The target is the SAV-6107-like HEPN domain-containing protein from Streptomyces.

Target sequence: MITTQSHRRLNRAQIRTDLCKAVDAYVLIPPIHETARLIARLTRHLTGLIRLTERQAAACAPESVDRWMRLASLERARVALGKRPEPDAEGAADHALTLYWALFELIDYLRDPT

Starting nanobody, numbered sequentially along the chain: QVQLQESGGGLVQAGGSLRLSCAASGYPFGRLNFAWYRQAPGKEREFVAAIDYASPTKYADSVKGRFTISRDNAKNTVYLQMNSLKPEDTAVYYCAAFLQYGGGTTWYWGQGTQVTVSS

Modelled complex:
């Protein structure tokens, strides 16, 4: 059971904070180095949510809609991670928004704290 | 709260076609995934087709090539085009909407529409 360690690494509040910063970056287009640091955090969050969602999909019944749904979400997230942004402030801001949408989709797979 | 209303069921001869519609309301458009399930008398409800909010589709093997699921987000409506119908397709067809929330999948179900395929 590795879900407990994944939950300790995934902080819903921190992910939501960085999602808000991604929207700000898209609107304001700050200097590239500031957005690059945000992208690094968004990438770590997304990688963690991908691993969680992969484990959930593996636990789903084969051929289930639940498994199929998770695999579709994972494919979109992996495409987002693999994109190569233009190497300027606008390209970095656009990439932050790409990661934002992928995270926004996967965060709902994160179990609510009780 | 998602409300789903199926329509378009009826009686059709084998080899014929029907198109089912499912109108959805009461939740933000474009975020929902949809599926069709069917249940014949004395049998368990079985999966027919699903469509992701970004349009990927999934079909049961028994309907591949004959049935097509589609969506019109402007009308908030999902369709099931059923061609080359067989008596074995006779069932109540249920529209379902689903989305991920809080680590689980939330499902909403319509009341169903009867499809009867006569030989």
């Amino acid at each position: 059971m590795i879900t407990t360690q994944s939950h300790r690494r995934l902080n819903r509040a921190q992910i939501r904070t960085d999602l808000c910063k991604a929207v700000d970056a898209y609107v304001l287009i700050p200097p590239i180095h500031e957005t690059a640091r945000l992208i690094a955090r968004l990438t770590r969050h997304l990688t963690g949510l991908i691993r969680l969602t992969e484990r959930q999909a593996a636990a789903c019944a084969p051929e289930s809609v639940d498994r199929w749904m998770r695999l579709a979400s994972l494919e979109r997230a992996r495409v987002a991670l693999g994109k190569r942004p233009e190497p300027d402030a606008e390209g970095a801001a656009d990439h932050a928004l790409t990661l934002y949408w992928a995270l926004f989709e996967l965060i709902d797979y994160l179990r609510d704290p009780t | 709260q998602v409300q789903l209303q199926e329509s378009g069921g009826g009686l059709v001869q084998a080899g014929g076609s029907l198109r089912l519609s499912c109108a959805a309301s009461g939740y933000p458009f474009g975020r929902l995934n949809f599926a069709w399930y069917r249940q014949a008398p004395g049998k368990e409800r079985e999966f027919v087709a699903a469509i992701d909010y970004a349009s990927p589709t999934k079909y049961a093997d028994s309907v591949k090539g004959r049935f097509t699921i589609s969506r019109d987000n402007a009308k908030n409506t999902v369709y099931l085009q059923m061609n080359s119908l067989k008596p074995e397709d006779t069932a109540v067809y249920y529209c379902a909407a689903f989305l991920q929330y809080g680590g689980g999948t939330t499902w909403y179900w319509g009341q169903g529409t009867q499809v009867t395929v006569s030989s």

The structures and binding outcomes here all come from computation, and none has been measured.

## Variant 1: Q100Y

What happens when Gln100, in the binder's CDR3, becomes tyrosine? Q100Y is predicted to diminish binding. The glutamine hydrogen-bonds to target Arg70 and rests against target Asp108 and Tyr109, whereas the tyrosine variant cannot be placed reliably on the target. The ring may be too bulky for this space. The starting design remains the template, the best design so far and the basis for the next variant.

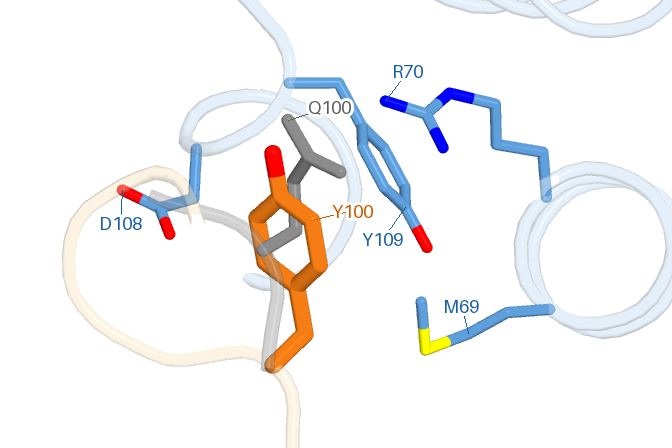
Q100Y, with the old side chain in gray, the new one in orange, and target Met69, Arg70, Asp108 and Tyr109 in blue. In every panel, a dashed line is a polar contact in that particular model; the text goes by what most predictions agree on, which may be fewer bonds.

## Variant 2: P56A

How does alanine compare with proline at CDR2 position 56? P56A is predicted to boost binding greatly. The proline only grazes target Trp68 and Arg76, and the alanine touches these and Ala72 just as lightly. Nearby, however, binder Ala54 now packs against target Arg76. Removing proline's backbone constraint may let the loop settle closer. P56A joins the template.

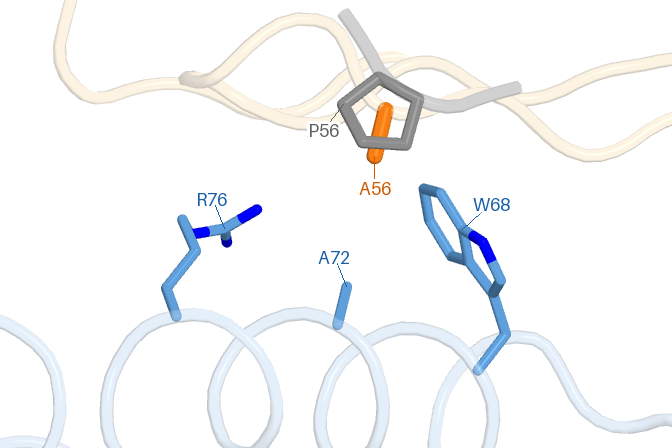
P56A beside target Trp68, Ala72 and Arg76.

## Variant 3: A50L

What if Ala50 in CDR2 grows into leucine? Predicted binding diminishes sharply with A50L. The alanine's methyl group sits against target Trp68, and with leucine no dependable complex emerges. There is probably too little room for the larger side chain, and the template keeps Ala50.

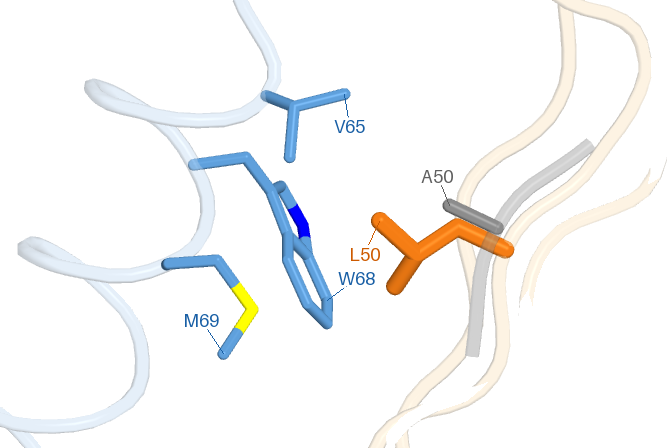
A50L with target Val65, Trp68 and Met69.

## Variant 4: Y53H

What does histidine do in place of Tyr53 in CDR2? Y53H boosts predicted binding and is carried forward. Both residues hydrogen-bond to target Glu105 and lie against it, so the contacts do not explain the gain. The smaller polar ring may simply fit better beside the carboxylate.

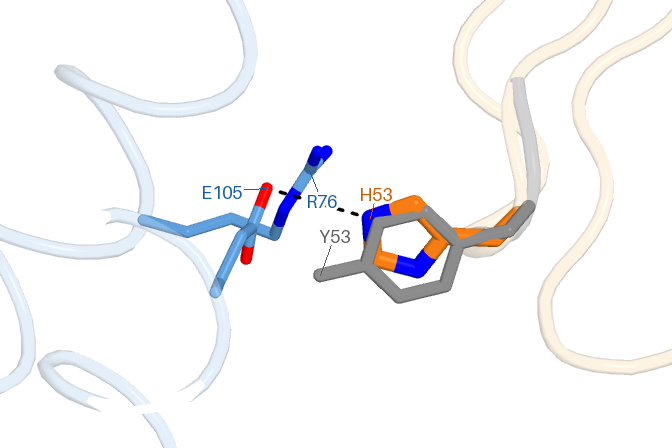
Y53H near target Arg76 and Glu105.

## Variant 5: F98I+Y101I

How does the binder respond when two CDR3 aromatics, Phe98 and Tyr101, become isoleucine? F98I+Y101I is predicted to boost binding. Phe98 contacts target Val65 and Met69, while Ile98 keeps only Met69. Position 101 stays peripheral, brushing target Asp108 and Asp112 before and only Asp108 after.

Elsewhere, binder Arg31 leaves target Phe104 for a salt bridge with Asp108, and binder Asn33 meets target Met69. Binder Gln100 shifts its hydrogen bond from target Arg70 to the Asp108 backbone, and binder Thr105 loses its bond to target Asp66. This rearrangement may underlie the gain, though neither mutation can be credited alone. Both enter the template.

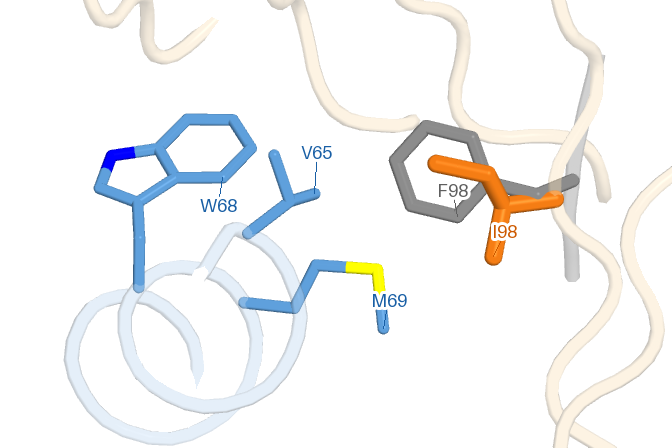
F98I with target Val65, Trp68 and Met69.

## Variant 6: G103S

What follows from replacing Gly103 in CDR3 with serine? G103S is predicted to diminish binding greatly. The glycine forms backbone hydrogen bonds with target Asp108 and Leu110, but the serine only skims target Gln56, Arg70, Tyr109 and Arg111. Binder Gln100 also loses its hold on target Asp108, and binder Gly102 its bond to target Asp112. Glycine likely permits a loop shape that pairs the two backbones. The template is unchanged.

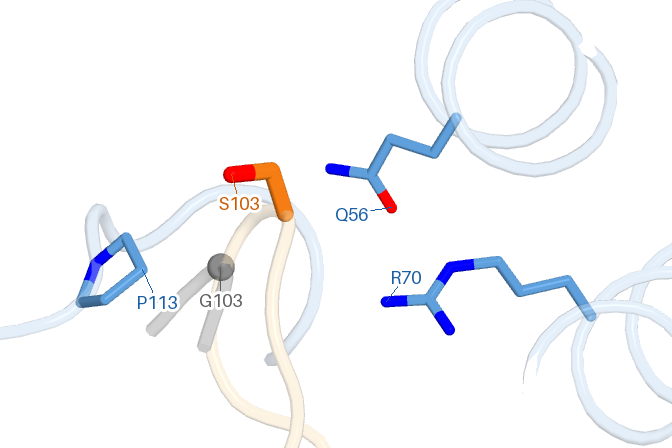
G103S near target Gln56, Arg70 and Pro113, with the old binder laid onto the new pose.

## Variant 7: H53S+G103F

What about serine at CDR2 position 53 together with phenylalanine at CDR3 position 103? H53S+G103F strongly diminishes predicted binding and is set aside. Ser53 lacks the histidine's contact with target Glu105. Phe103 leans on target Gln56 and Arg111, but the glycine's backbone bonds disappear, and binder Gln100 and Gly102 lose the same contacts as with G103S. That repetition suggests a need for glycine, although the change at 53 may contribute too.

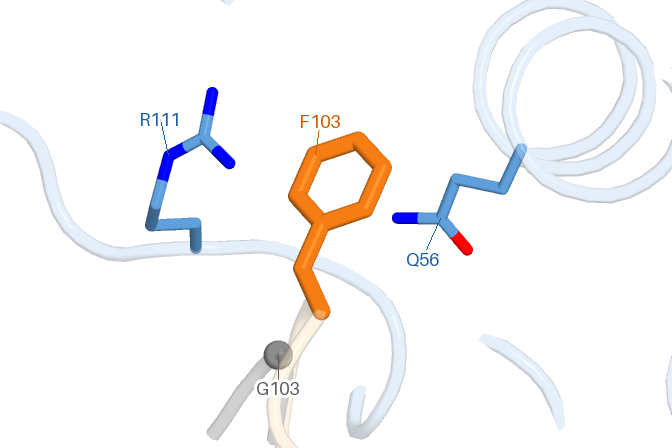
G103F beside target Gln56 and Arg111, with the old binder overlaid on the new pose.

## Variant 8: D52L+I101D

What happens if Asp52 in CDR2 becomes leucine while Ile101 in CDR3 becomes aspartate? D52L+I101D is predicted to diminish binding severely. In the template, Asp52 lies against target Trp68 and forms a salt bridge with target Arg76, while Ile101 hardly reaches target Asp108. The variant has no trustworthy placement. Leucine cannot make the salt bridge, and the new aspartate might repel target Asp108, but their effects cannot be separated. Neither is kept.

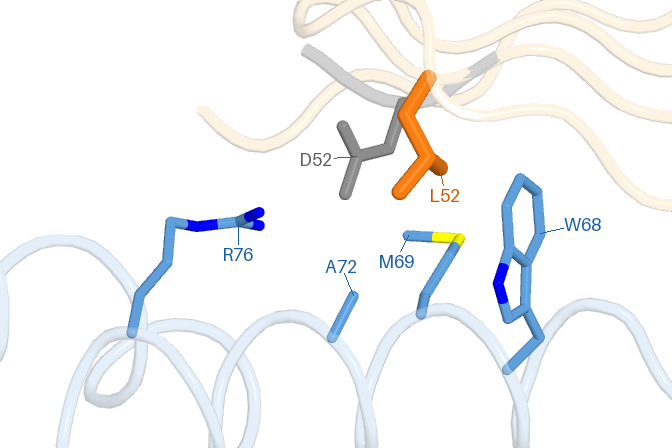
D52L among target Trp68, Met69, Ala72 and Arg76.

## Variant 9: K58N

How does asparagine fare in place of Lys58 in CDR2? K58N leaves predicted binding about the same. The lysine's salt bridge with target Glu63 goes, while asparagine preserves the contact with target Trp68. The bridge seems to add little, as is common when water competes for charged groups. The template retains Lys58.

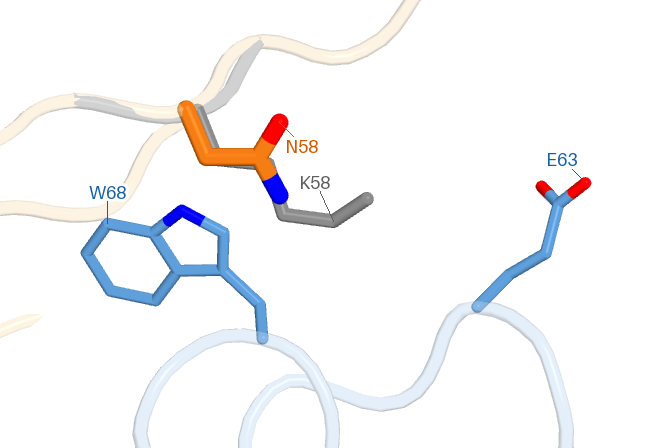
K58N with target Glu63 and Trp68.

## Variant 10: Q100N+T105R

What comes of shortening Gln100 to asparagine and changing Thr105 to arginine, both in CDR3? With Q100N+T105R, predicted binding is greatly diminished. Asn100 still touches target Tyr109 but loses the glutamine's packing and hydrogen bond with target Asp108. Thr105 makes only glancing contacts, whereas Arg105 forms a salt bridge with target Asp66 and brings its positive charge close to target Arg70. Shorter reach, charge repulsion or both could be responsible. The template stands.

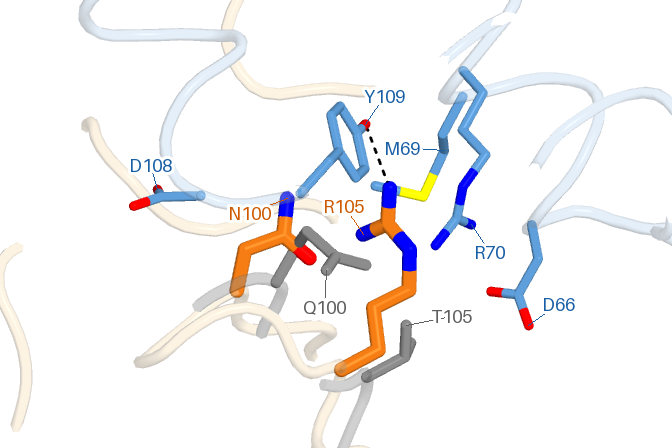
Q100N+T105R with target Asp66, Met69, Arg70, Asp108 and Tyr109.

## Variant 11: I101S+G102L

How do serine at 101 and leucine at 102 affect CDR3? I101S+G102L is predicted to diminish binding by a wide margin and is not retained. Ser101, like isoleucine, only grazes target Asp108. Leu102 reaches target Arg12 but gives up the glycine's backbone bonds to target Asp108 and Asp112. Binder Gly103 loses its backbone bonds too, and binder Arg31 returns from target Asp108 to Phe104. Disrupted backbone pairing is a plausible cause, though neither mutation is tested alone.

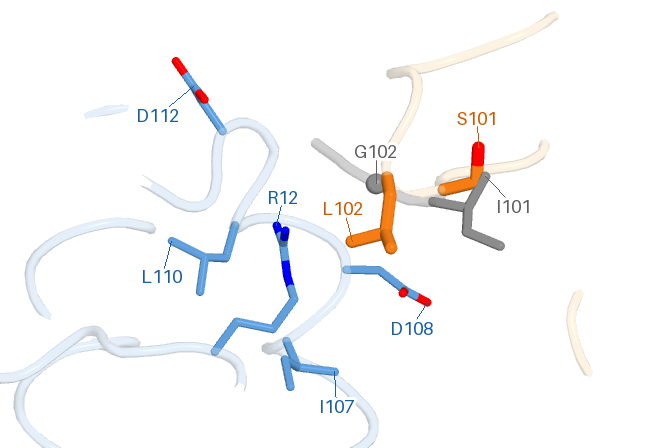
I101S+G102L near target Arg12, Asp108, Leu110 and Asp112.

## Variant 12: R31S+T57I

What if Arg31 in CDR1 becomes serine and Thr57 in CDR2 becomes isoleucine? R31S+T57I diminishes predicted binding steeply. The arginine's salt bridge to target Asp108 vanishes, and serine finds no lasting partner. Either residue at 57 only brushes target Trp68, and binder Gln100 regains a hydrogen bond to target Arg70. The missing bridge is the likeliest explanation, but a cost from Ile57 cannot be excluded. Both mutations are dropped.

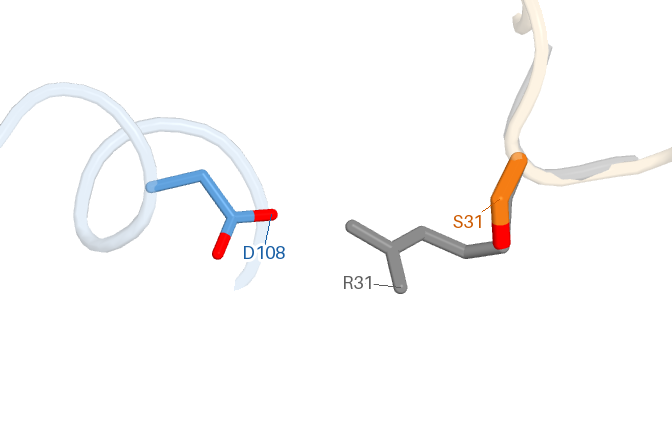
R31S beside target Asp108.

## Variant 13: R31H+I98Y

How does histidine at CDR1 position 31 combine with tyrosine at CDR3 position 98? R31H+I98Y is predicted to diminish binding greatly. His31 does not replace the arginine's bridge to target Asp108. Tyr98 adds target Val65 to the Met69 contact, and binder Thr105 bonds to target Asp66 again. However, binder Asn33 leaves target Met69, and binder Gln100 and Gly102 lose hydrogen bonds to target Asp108. This partly reverses the rearrangement in variant 5, perhaps because an aromatic ring is back at 98, though either mutation could contribute. The template stays as it is.

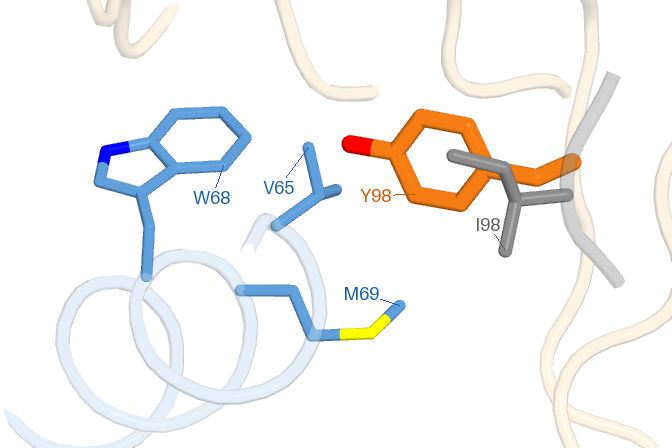
I98Y with target Val65, Trp68 and Met69.

## Variant 14: D52E

What is the effect of exchanging Asp52 in CDR2 for glutamate? D52E sharply diminishes predicted binding. Aspartate fits against target Trp68 and pairs with target Arg76, while the glutamate variant yields no reliable complex. Since the charge is the same, the extra methylene group probably spoils a close fit. Asp52 stays.

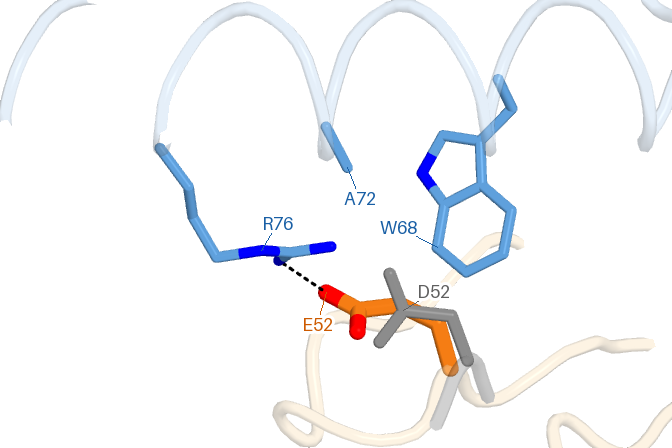
D52E near target Trp68, Ala72 and Arg76.

## Variant 15: A56V

How does valine compare with Ala56 in CDR2? Predicted binding is essentially unchanged by A56V. Valine packs against target Trp68, which alanine only skims, yet brings no clear benefit. This fits the idea that the earlier gain comes from removing proline. The template keeps alanine.

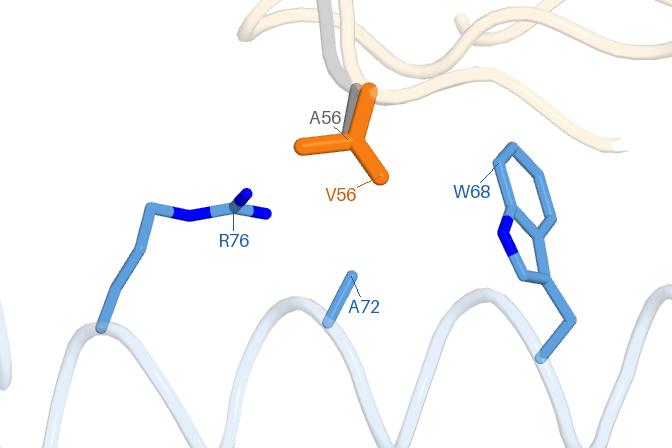
A56V beside target Trp68, Ala72 and Arg76.

## Variant 16: W107E

What happens when Trp107 in CDR3 becomes glutamate? W107E is predicted to diminish binding and is not adopted. Tryptophan covers target Val65, whereas glutamate makes no persistent contact, and binder Gln100 also stops packing against target Asp108. A charged side chain is presumably a poor partner for the nonpolar valine.

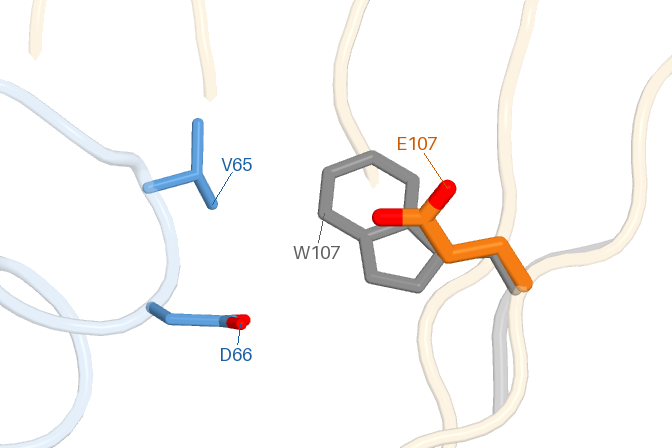
W107E with target Val65 and Asp66.

## What this target wants from a binder

The best design carries Y53H+P56A+F98I+Y101I, which together are predicted to boost binding greatly over the start, and its interface is modelled with confidence.

Final sequence: QVQLQESGGGLVQAGGSLRLSCAASGYPFGRLNFAWYRQAPGKEREFVAAIDHASATKYADSVKGRFTISRDNAKNTVYLQMNSLKPEDTAVYYCAAILQIGGGTTWYWGQGTQVTVSS

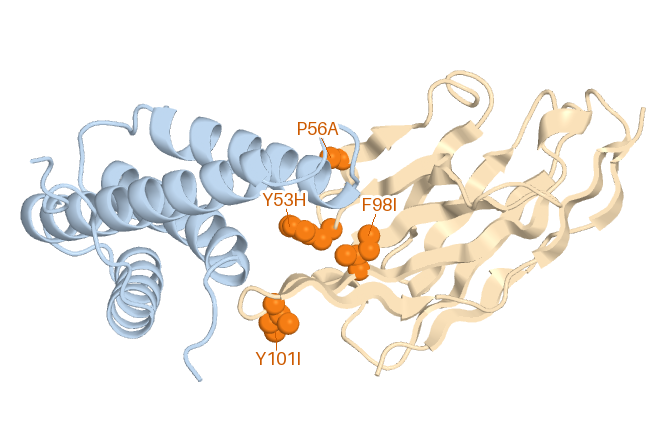
The whole final complex, with the target in pale blue, the binder in pale orange and the side chains that differ from the start as orange spheres.

Around target Asp108, the predictions favor a CDR3 that pairs backbone to backbone through Gly102 and Gly103, supported by binder Gln100 and a salt bridge from binder Arg31. Every variant that replaces one of these four fares worse, though several also carry a second mutation.

The target's nonpolar patch of Val65, Trp68 and Met69 appears to call for close, uncrowded packing. The binder supplies Phe47 and Trp107 at the valine, a small Ala50 at the tryptophan, and Asn33 and Ile98 at the methionine, with Ile98 favored only as tested alongside Ile101. In CDR2, the predictions prefer a short aspartate at 52 for target Arg76, histidine at 53 for target Glu105, and alanine or valine at 56. Position 58 accepts lysine or asparagine.

The predictions argue against proline at 56, larger side chains at 50 and 52, glutamate at 107, and trading the CDR3 backbone hydrogen bonds for new side-chain contacts.